Mutating a minibinder against a bacterial dehydratase

The target is 3-hydroxydecanoyl-[acyl-carrier-protein] dehydratase from Mesorhizobium japonicum.

Target sequence: MAGKSSYDYEELLACARGELFGEGNAQLPYPPMLMFDRITEISETGGAFDKGFIRAEFDIKPDLWFFACHFIGNPIMPGCLGLDALWQLTGFYLGWLGEPGKGMALSTGEVKFKGMVTPSVKKVEYGVDFKRVMRGRLVLGIADGWMKADGEPIYAATDLKVGLSKQSAVA

Starting binder: SEDRYIDQLNDAVEALVDELNRMLANGASLDDLYARIDEARAEVVRSLRAQGASEAEVAEVIETYDAITHIYMQEVKMQQ

Backbone model:
Amino acid sequence: MAGKSSYDYEELLACARGELFGEGNAQLPYPPMLMFDRITEISETGGAFDKGFIRAEFDIKPDLWFFACHFIGNPIMPGCLGLDALWQLTGFYLGWLGEPGKGMALSTGEVKFKGMVTPSVKKVEYGVDFKRVMRGRLVLGIADGWMKADGEPIYAATDLKVGLSKQSAVA
Amino acid sequence: SEDRYIDQLNDAVEALVDELNRMLANGASLDDLYARIDEARAEVVRSLRAQGASEAEVAEVIETYDAITHIYMQEVKMQQ
């Protein structure tokens, strides 16, 4: 099936089970590591660099697992989970293009954390804007990412890099 | 402009991967593969400069080269 322009939660779970893009291909983490509830828009054109983008949302609830432990008496969504969500979305996009292989988070450049997600936040929005997608024997996406809490920009990451990795025969 | 350099890089990487796979089949070590990747990297830089690529263009292509060859080596390591 040609890629859709949006995906609901059940479709994300299908991806996490290896059912959306097929065995051996890009796969989201399953809950509780899946860091968003829906992909609201995904496109091969547009975005900040006119080379494609993906957008997602995460409904924040006070009973999310990380609030209970990060930190006792001071619940805050770990910044690293926001960063991981940006990598998750970058990998989803590469699989959505039809490229084979499983996602491999490679690196990020500068990351700035300017705000916090507390239990009083209602919704987080993520955006990933692609700068470069290299397709061939090996697959690589390079993108900038951002995160908003109830409309307020809080995280920015430059040069997120995700590759797709295929199992290779080895002597 | 950058697109044409990236197209050339894709071709060079395809050829490099074939060479690295042959080296592995002939008993090359991971260090041998890294050394060949380093040699090929320098060849890419020289080729881009010979074509008149700007410093920014060279940097973009080499950043892409480094990321791509890293993926290859991770795949090799996972199979060891």
């Amino acid at each position: 099936m040609a890629g859709k322009s949006s995906y609901d939660y059940e479709e994300l779970l299908a991806c996490a089970r290896g059912e959306l893009f097929g065995e051996g291909n890009a796969q989201l983490p399953y809950p509780p590591m899946l860091m968003f509830d829906r992909i609201t828009e995904i496109s091969e054109t547009g975005g900040a660099f006119d080379k494609g983008f993906i957008r997602a949302e995460f409904d924040i609830k006070p009973d999310l697992w990380f609030f209970a432990c990060h930190f006792i008496g001071n619940p805050i969504m770990p910044g690293c989970l926001g960063l991981d969500a940006l990598w998750q979305l970058t990998g989803f996009y590469l699989g959505w293009l039809g490229e084979p292989g499983k996602g491999m988070a490679l690196s990020t450049g500068e990351v700035k954390f300017k705000g916090m997600v507390t239990p009083s936040v209602k919704k987080v929005e993520y955006g990933v804007d692609f700068k470069r997608v290299m397709r061939g024997r090996l697959v690589l996406g390079i993108a900038d990412g951002w995160m908003k809490a109830d409309g307020e920009p809080i995280y920015a990451a430059t040069d997120l890099k995700v590759g797709l990795s295929k199992q290779s025969a080895v002597a | 402009s950058e697109d044409r350099y990236i197209d050339q890089l894709n071709d060079a990487v395809e050829a490099l991967v074939d060479e690295l796979n042959r080296m592995l089949a002939n008993g090359a070590s991971l260090d041998d593969l890294y050394a060949r990747i380093d040699e090929a990297r320098a060849e890419v830089v020289r080729s881009l400069r010979a074509q008149g690529a700007s410093e920014a263009e060279v940097a973009e292509v080499i950043e892409t080269y480094d990321a791509i060859t890293h993926i290859y080596m991770q795949e090799v390591k996972m199979q060891q």

Every structure here is computed, and every effect on binding is a prediction from those models rather than a measurement.

What does Q79Y do? In the starting design, our first parent, Gln79 sits at the end of helix 3 against the target's Ser168 and Val170.

Result: The mutation is predicted to be tolerated, and the parent stays. The tyrosine rests on target Gln167 instead, apparently an even trade of loop contacts.

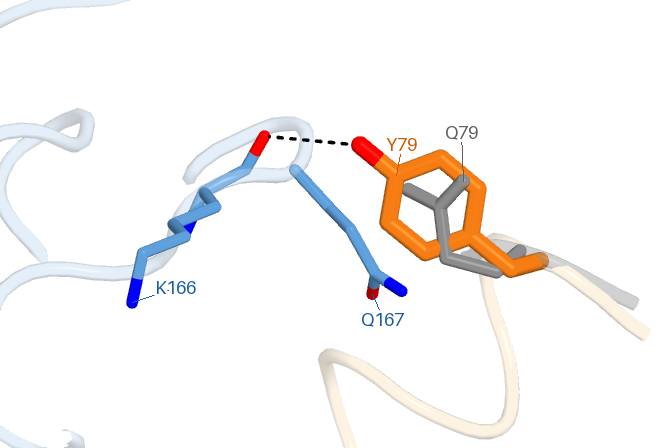
Q79Y near target Lys166 and Gln167, with the old side chain overlaid in gray, the new one in orange and target residues in blue. Dashes in these pictures mark polar contacts in a single prediction; the discussion ignores those that don't recur across predictions.

How does E14L/N21S fare on helix 1? The binder's Glu14 lies against target Arg137 and hydrogen-bonds to its backbone, while Asn21 only grazes that arginine.

Result: Predicted binding is about the same, so the parent stands. Leu14 keeps the contact without the hydrogen bond, and Ser21 has no lasting partner. Arg137 switches its salt bridge from binder Asp18 to Glu75, so the surroundings may adjust enough to compensate.

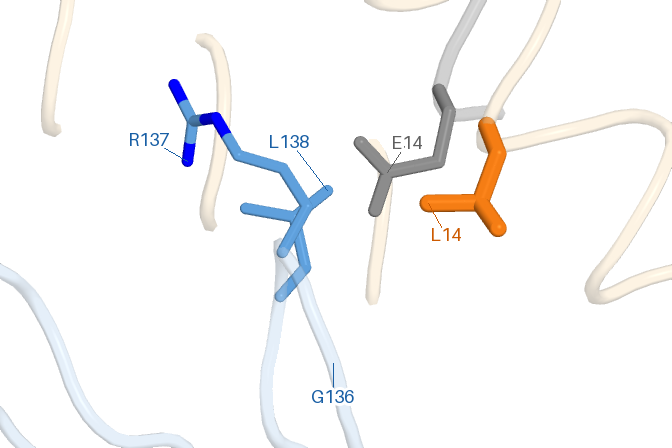
E14L beside target Gly136, Arg137 and Leu138.

What about E14D/E63W? This shortens the binder's acid at target Arg137 and replaces Glu63 on helix 3, which forms a salt bridge with target Lys161 but sits near the like-charged Asp159.

Result: The pair is predicted to be damaging and is dropped. Asp14 keeps only the backbone hydrogen bond, and Trp63 meets target Ser107. Binder Ala67 and Ile71 lose target Leu140 and Leu106, respectively, suggesting that the bulky ring disturbs how helix 3 sits.

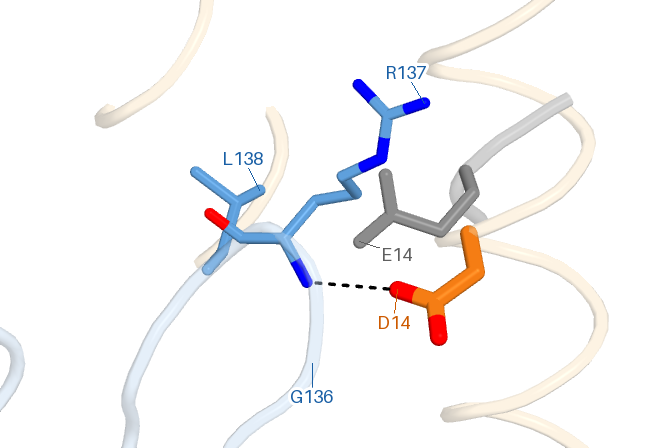
E14D with the target's Gly136, Arg137 and Leu138.

Does I68M change anything? Ile68, on binder helix 3, sits on a hydrophobic patch formed by target Met134, Leu138 and Leu140.

Result: This mutation is predicted to be advantageous, and the variant becomes the parent. Met68 touches the same residues, and binder Val17 now reaches Leu138. A flexible, unbranched chain probably fits the patch more comfortably.

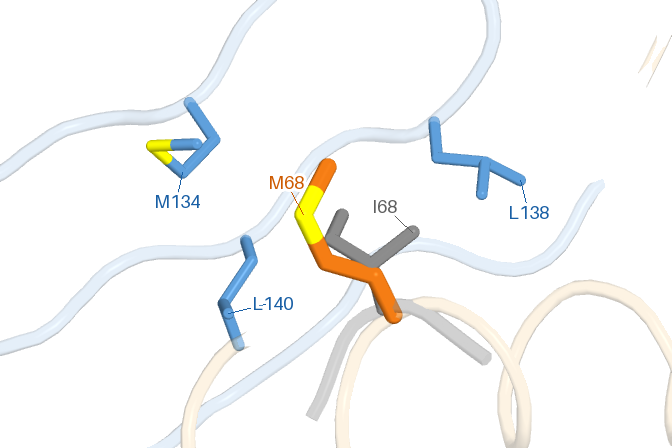
I68M against target Met134, Leu138 and Leu140.

What happens with E2Q/V13W? Both binder positions are on helix 1. In this parent, Glu2 only brushes target Arg132, and Val13 makes slight contact with target Leu138.

Result: The prediction is severely damaging, and neither mutation is kept. Gln2 has no stable contact. Trp13 reaches Leu138, but binder Val17 and Tyr72 lose that leucine, and binder Ile71 leaves target Leu140. The large ring seems to crowd out existing packing.

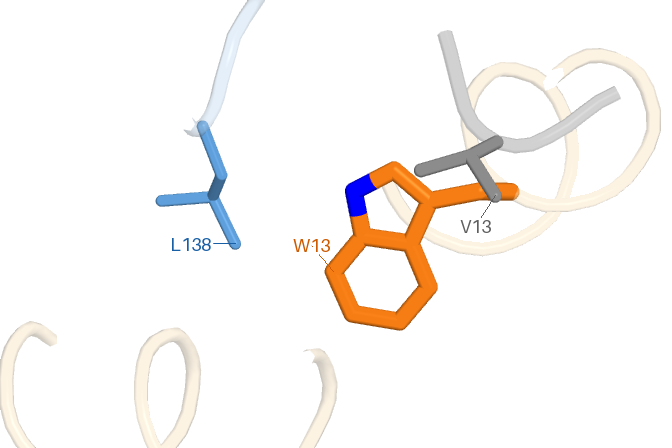
V13W next to target Leu138.

How does the binder respond to D7E/M68Y? Its Asp7, on helix 1, has no consistent partner, whereas Met68 covers target Met134, Leu138 and Leu140.

Result: Together they are predicted to be very damaging, so the parent remains. Glu7 is still unengaged, and Tyr68 misses Leu140. A rigid ring with a polar tip may suit the patch poorly, though this trial does not separate the mutations.

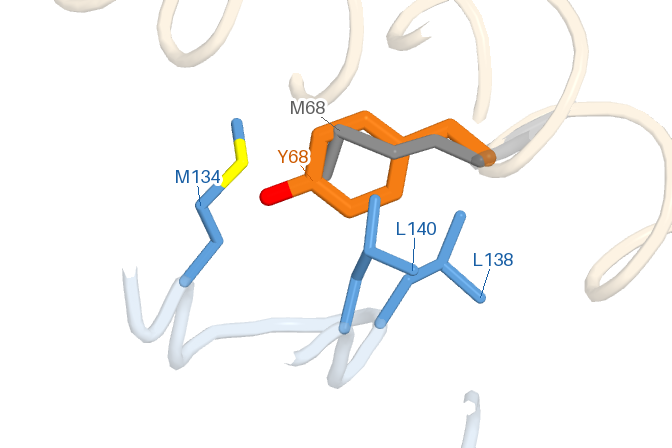
M68Y with target Met134, Leu138 and Leu140.

Where does I6Q/M68L lead? Binder Ile6, on helix 1, touches target Arg132 and Met134, next to the patch under Met68.

Result: The pair is predicted to be tolerated and does not replace the parent. Gln6 retains only Arg132. Leu68 spans the whole patch, although binder Val17 loses target Leu138. Leucine appears to be a workable aliphatic substitute here.

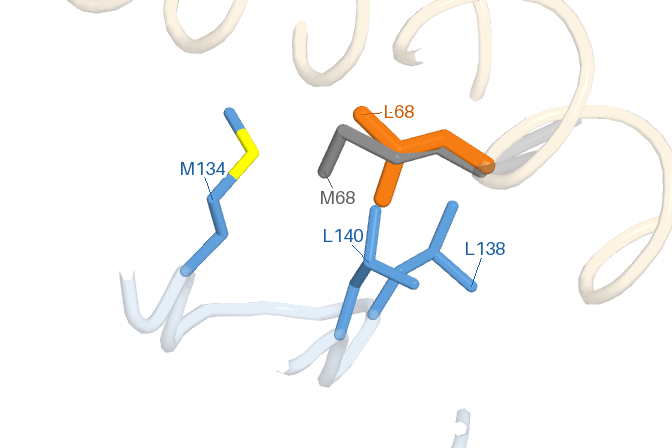
M68L facing target Met134, Leu138 and Leu140.

What do the aromatic rings of N10W/V17Y do on helix 1? The binder's Asn10 rests on target Met134, and its Val17 on target Leu138.

Result: They are predicted to be strongly damaging and are discarded. Trp10 adds target Gly136 and Leu138, Tyr17 adds target Arg137, and binder Asp7 pairs with target Arg132. However, binder Asp3, Thr64 and Ile71 lose target Lys51, Met134 and Leu140, respectively. Extra bulk on one helix may lift the other out of place.

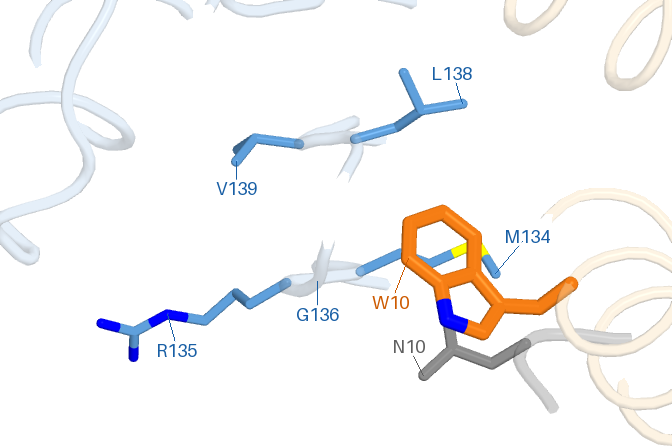
N10W among target Met134, Arg135, Gly136, Leu138 and Val139.

What comes of E14D/E75Q? Binder Glu14 hydrogen-bonds to the backbone of target Arg137. Glu75, on helix 3, lies against target Ser165 and Lys166 and hydrogen-bonds to the latter's backbone.

Result: Predicted to be advantageous, this pair makes the new parent. Both new residues keep the old interactions, so the contacts do not explain the gain. Asp14 also appeared in a damaging pair, and neither mutation can take the credit alone.

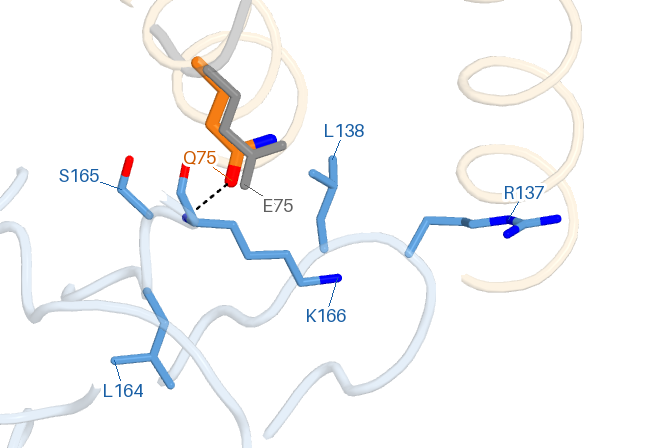
E75Q near target Arg137, Leu138, Leu164, Ser165 and Lys166.

How does V13M/Q75Y compare? Binder Val13 skims target Leu138, while Gln75 touches target Ser165 and bonds to the Lys166 backbone.

Result: The change is predicted to be damaging and is left behind. Met13 still hardly meets Leu138. Tyr75 lies on target Lys166 and Gln167 without the hydrogen bond, whose loss is a plausible cause.

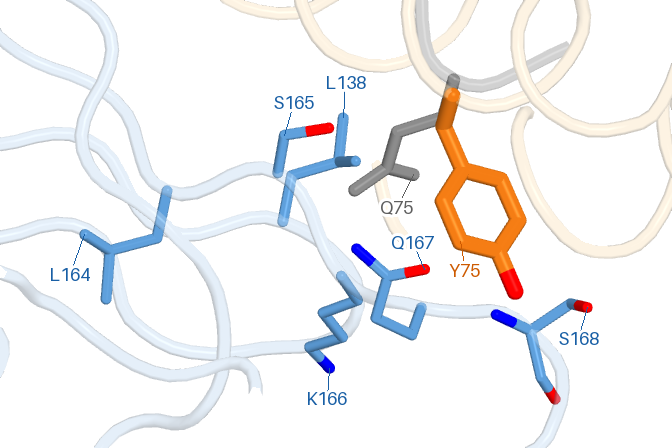
Q75Y beside target Leu138 and the stretch from Leu164 to Ser168.

What if E2Q/D18I removes two charges from helix 1? In the current parent, Glu2 forms a salt bridge with target Arg132, and Asp18 with target Arg137.

Result: The removal is predicted to be tolerated, with no change of parent. Gln2 disengages, Ile18 leans on Arg137, and binder Asn10 loses a hydrogen bond to the backbone of target Arg135. These bridges may contribute little, as is common where water competes for the charges.

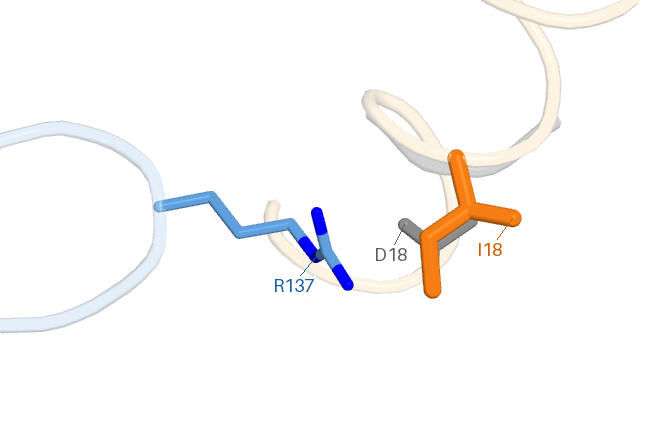
D18I alongside target Arg137.

And a charge reversal, E2K? It puts a positive side chain where binder Glu2 pairs with target Arg132.

Result: Modelled binding hardly moves, and the parent keeps Glu2. Lys2 finds no partner, and binder Thr64 loses target Ile142. So near the chain's end, lysine can probably turn away from the arginine.

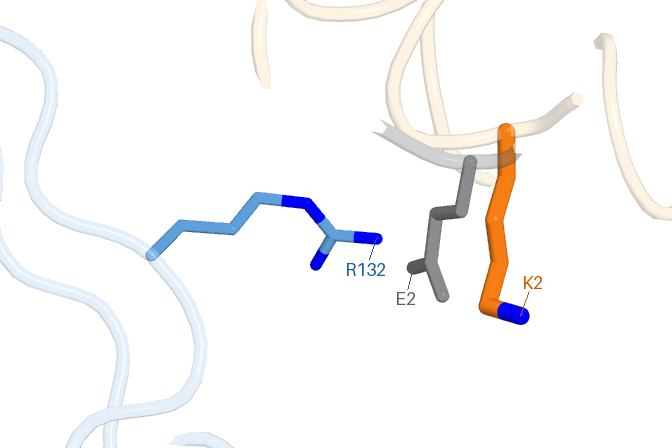
E2K and target Arg132.

What is the effect of Y72F? It removes the hydroxyl from Tyr72, which sits on binder helix 3 against target Leu138.

Result: Phenylalanine is predicted to be tolerated but is not carried forward. It still meets Leu138, although binder Thr64 parts from target Ile142. The ring, more than the hydroxyl, seems to provide this contact.

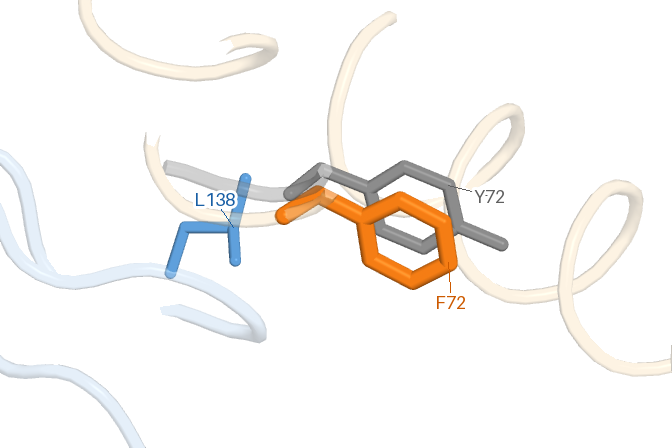
Y72F against target Leu138.

How does I6M/Q74H play out across both helices? Binder Ile6 contacts target Arg132 and Met134, and Gln74 on helix 3 contacts target Met104.

Result: The combination is predicted to be advantageous and becomes the parent. Both positions keep their partners, and His74 adds a hydrogen bond to target Ser165, while binder Thr64 loses target Ile142. The new bond could explain the gain, but so could a better fit by methionine.

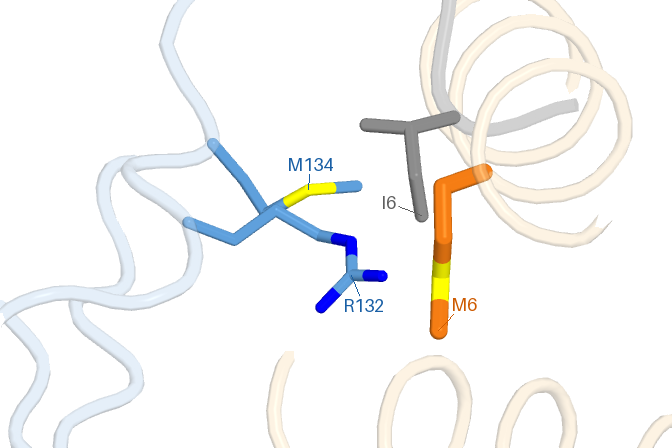
I6M beside target Arg132 and Met134.

What follows from D14N/V17M? Binder Asp14 touches target Arg137 and bonds to its backbone, while Val17 nestles against Arg137 and Leu138 in the same target loop.

Result: This pair is predicted to be highly damaging and is set aside. Those contacts all persist, and binder Ile71 even gains Leu138, so they offer no clear explanation. Losing a negative charge near the arginine or adding length at position 17 might be responsible.

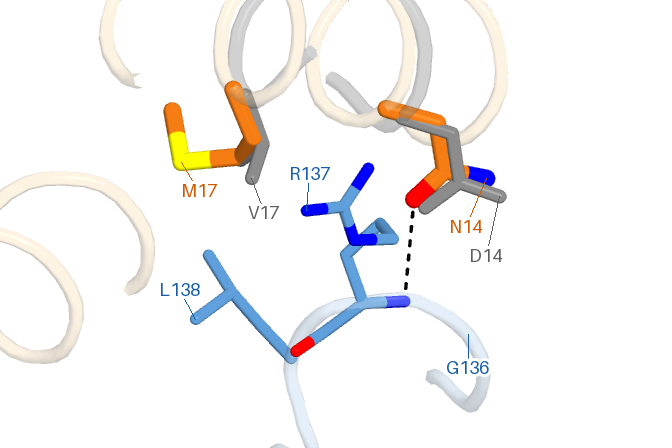
D14N/V17M by target Gly136, Arg137 and Leu138.

Does the extra bulk of A67V matter? Ala67, on binder helix 3, touches target Leu140.

Result: Valine is predicted to be tolerated, leaving the parent in place. It keeps Leu140 and adds target Leu106 and Lys161. There appears to be room here, but filling it brings no evident benefit.

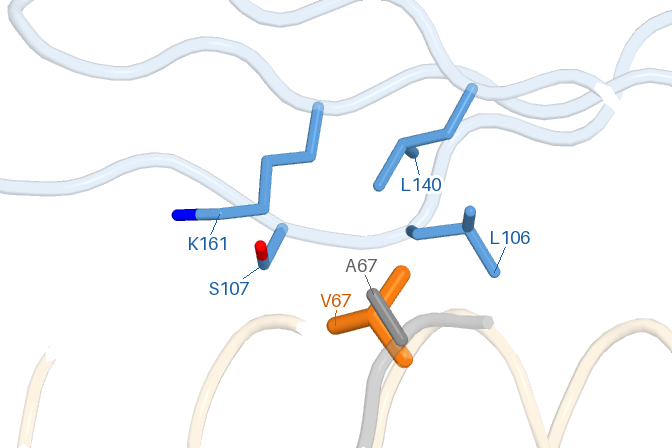
A67V among target Leu106, Ser107, Leu140 and Lys161.

What does E63K do? In this parent, binder Glu63 makes only glancing contact with target Lys161.

Result: The reversal is predicted to be neutral, and the parent is retained. Lys63 has no persistent partner, and there was probably little interaction to lose.

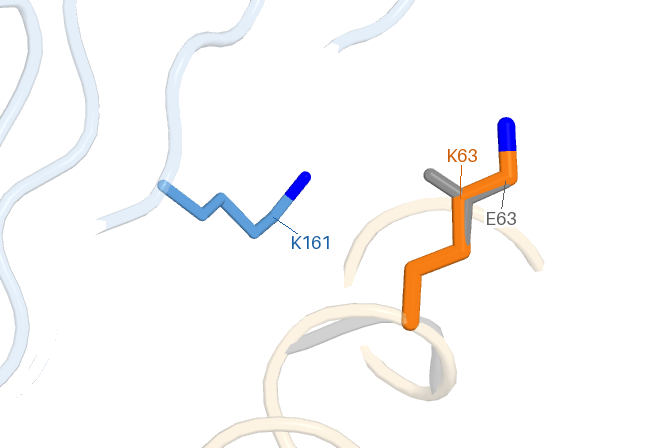
E63K near target Lys161.

How does M68Y behave on its own? Binder Met68 still lies across target Met134, Leu138 and Leu140.

Result: Tyrosine alone is predicted to be damaging, so methionine stays. This time the ring reaches the whole patch, but binder Asn10 loses its hydrogen bond to the backbone of target Arg135. Both Tyr68 variants suggest a mismatch in shape or polarity, whether or not Leu140 is touched.

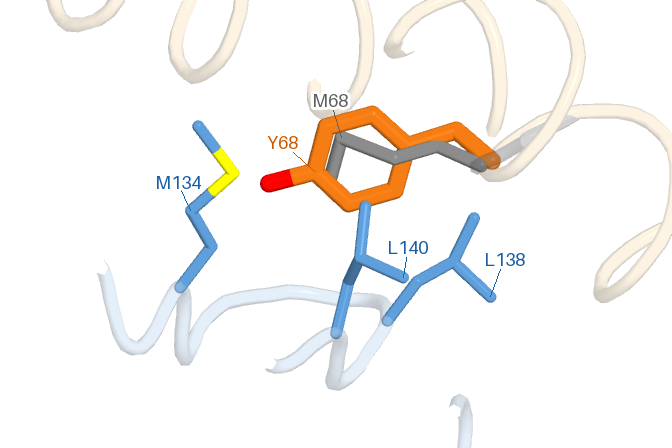
M68Y as a single mutation, with target Met134, Leu138 and Leu140.

The best design overall carries I6M/E14D/I68M/Q74H/E75Q. Its predicted binding ranks far above that of the start, and its interface is modelled with confidence.

Final binder: SEDRYMDQLNDAVDALVDELNRMLANGASLDDLYARIDEARAEVVRSLRAQGASEAEVAEVIETYDAMTHIYMHQVKMQQ

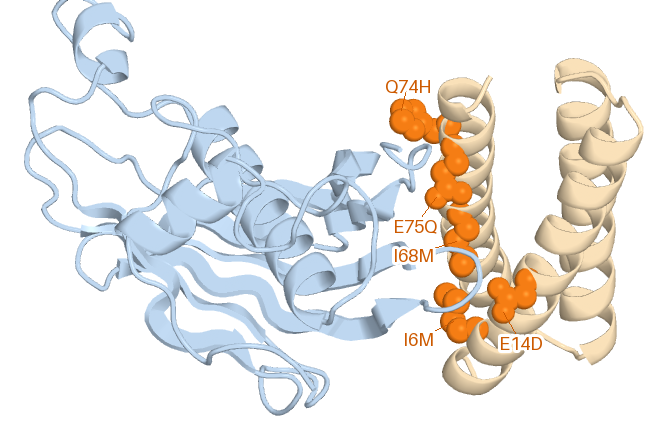
The final complex, with the target in pale blue, the binder in pale orange and side chains that differ from the start as orange spheres.

For this target, the predictions favor hydrophobic packing on Met134, Leu138 and Leu140, supplied by binder helices 1 and 3. Binder position 68 is central: methionine ranks above isoleucine and tyrosine, and leucine is tolerated in the pair tested. The binder's Met6, Val17, Thr64, Ala67 and Ile71 complete the packing, along with an aromatic ring at 72, while its His70 and Ile71 cover target Leu106.

Around that core, the favored design places hydrogen-bonding side chains. Binder Asn10, Asp14 and Gln75 reach the target backbone at Arg135, Arg137 and Lys166, and binder His74 bonds to target Ser165. Binder Asp3 pairs with target Lys51 and Arg132, whereas the acids at binder positions 2, 18 and 63 appear replaceable.

The predictions disfavor tyrosine at binder position 68. On the less certain evidence of paired mutations, they also argue against large aromatics at 10, 13, 17, 63 and 75, and against combining Asn14 with Met17. Side chains that fit the existing packing tend to fare better than bulky ones that add a contact at their neighbors' expense.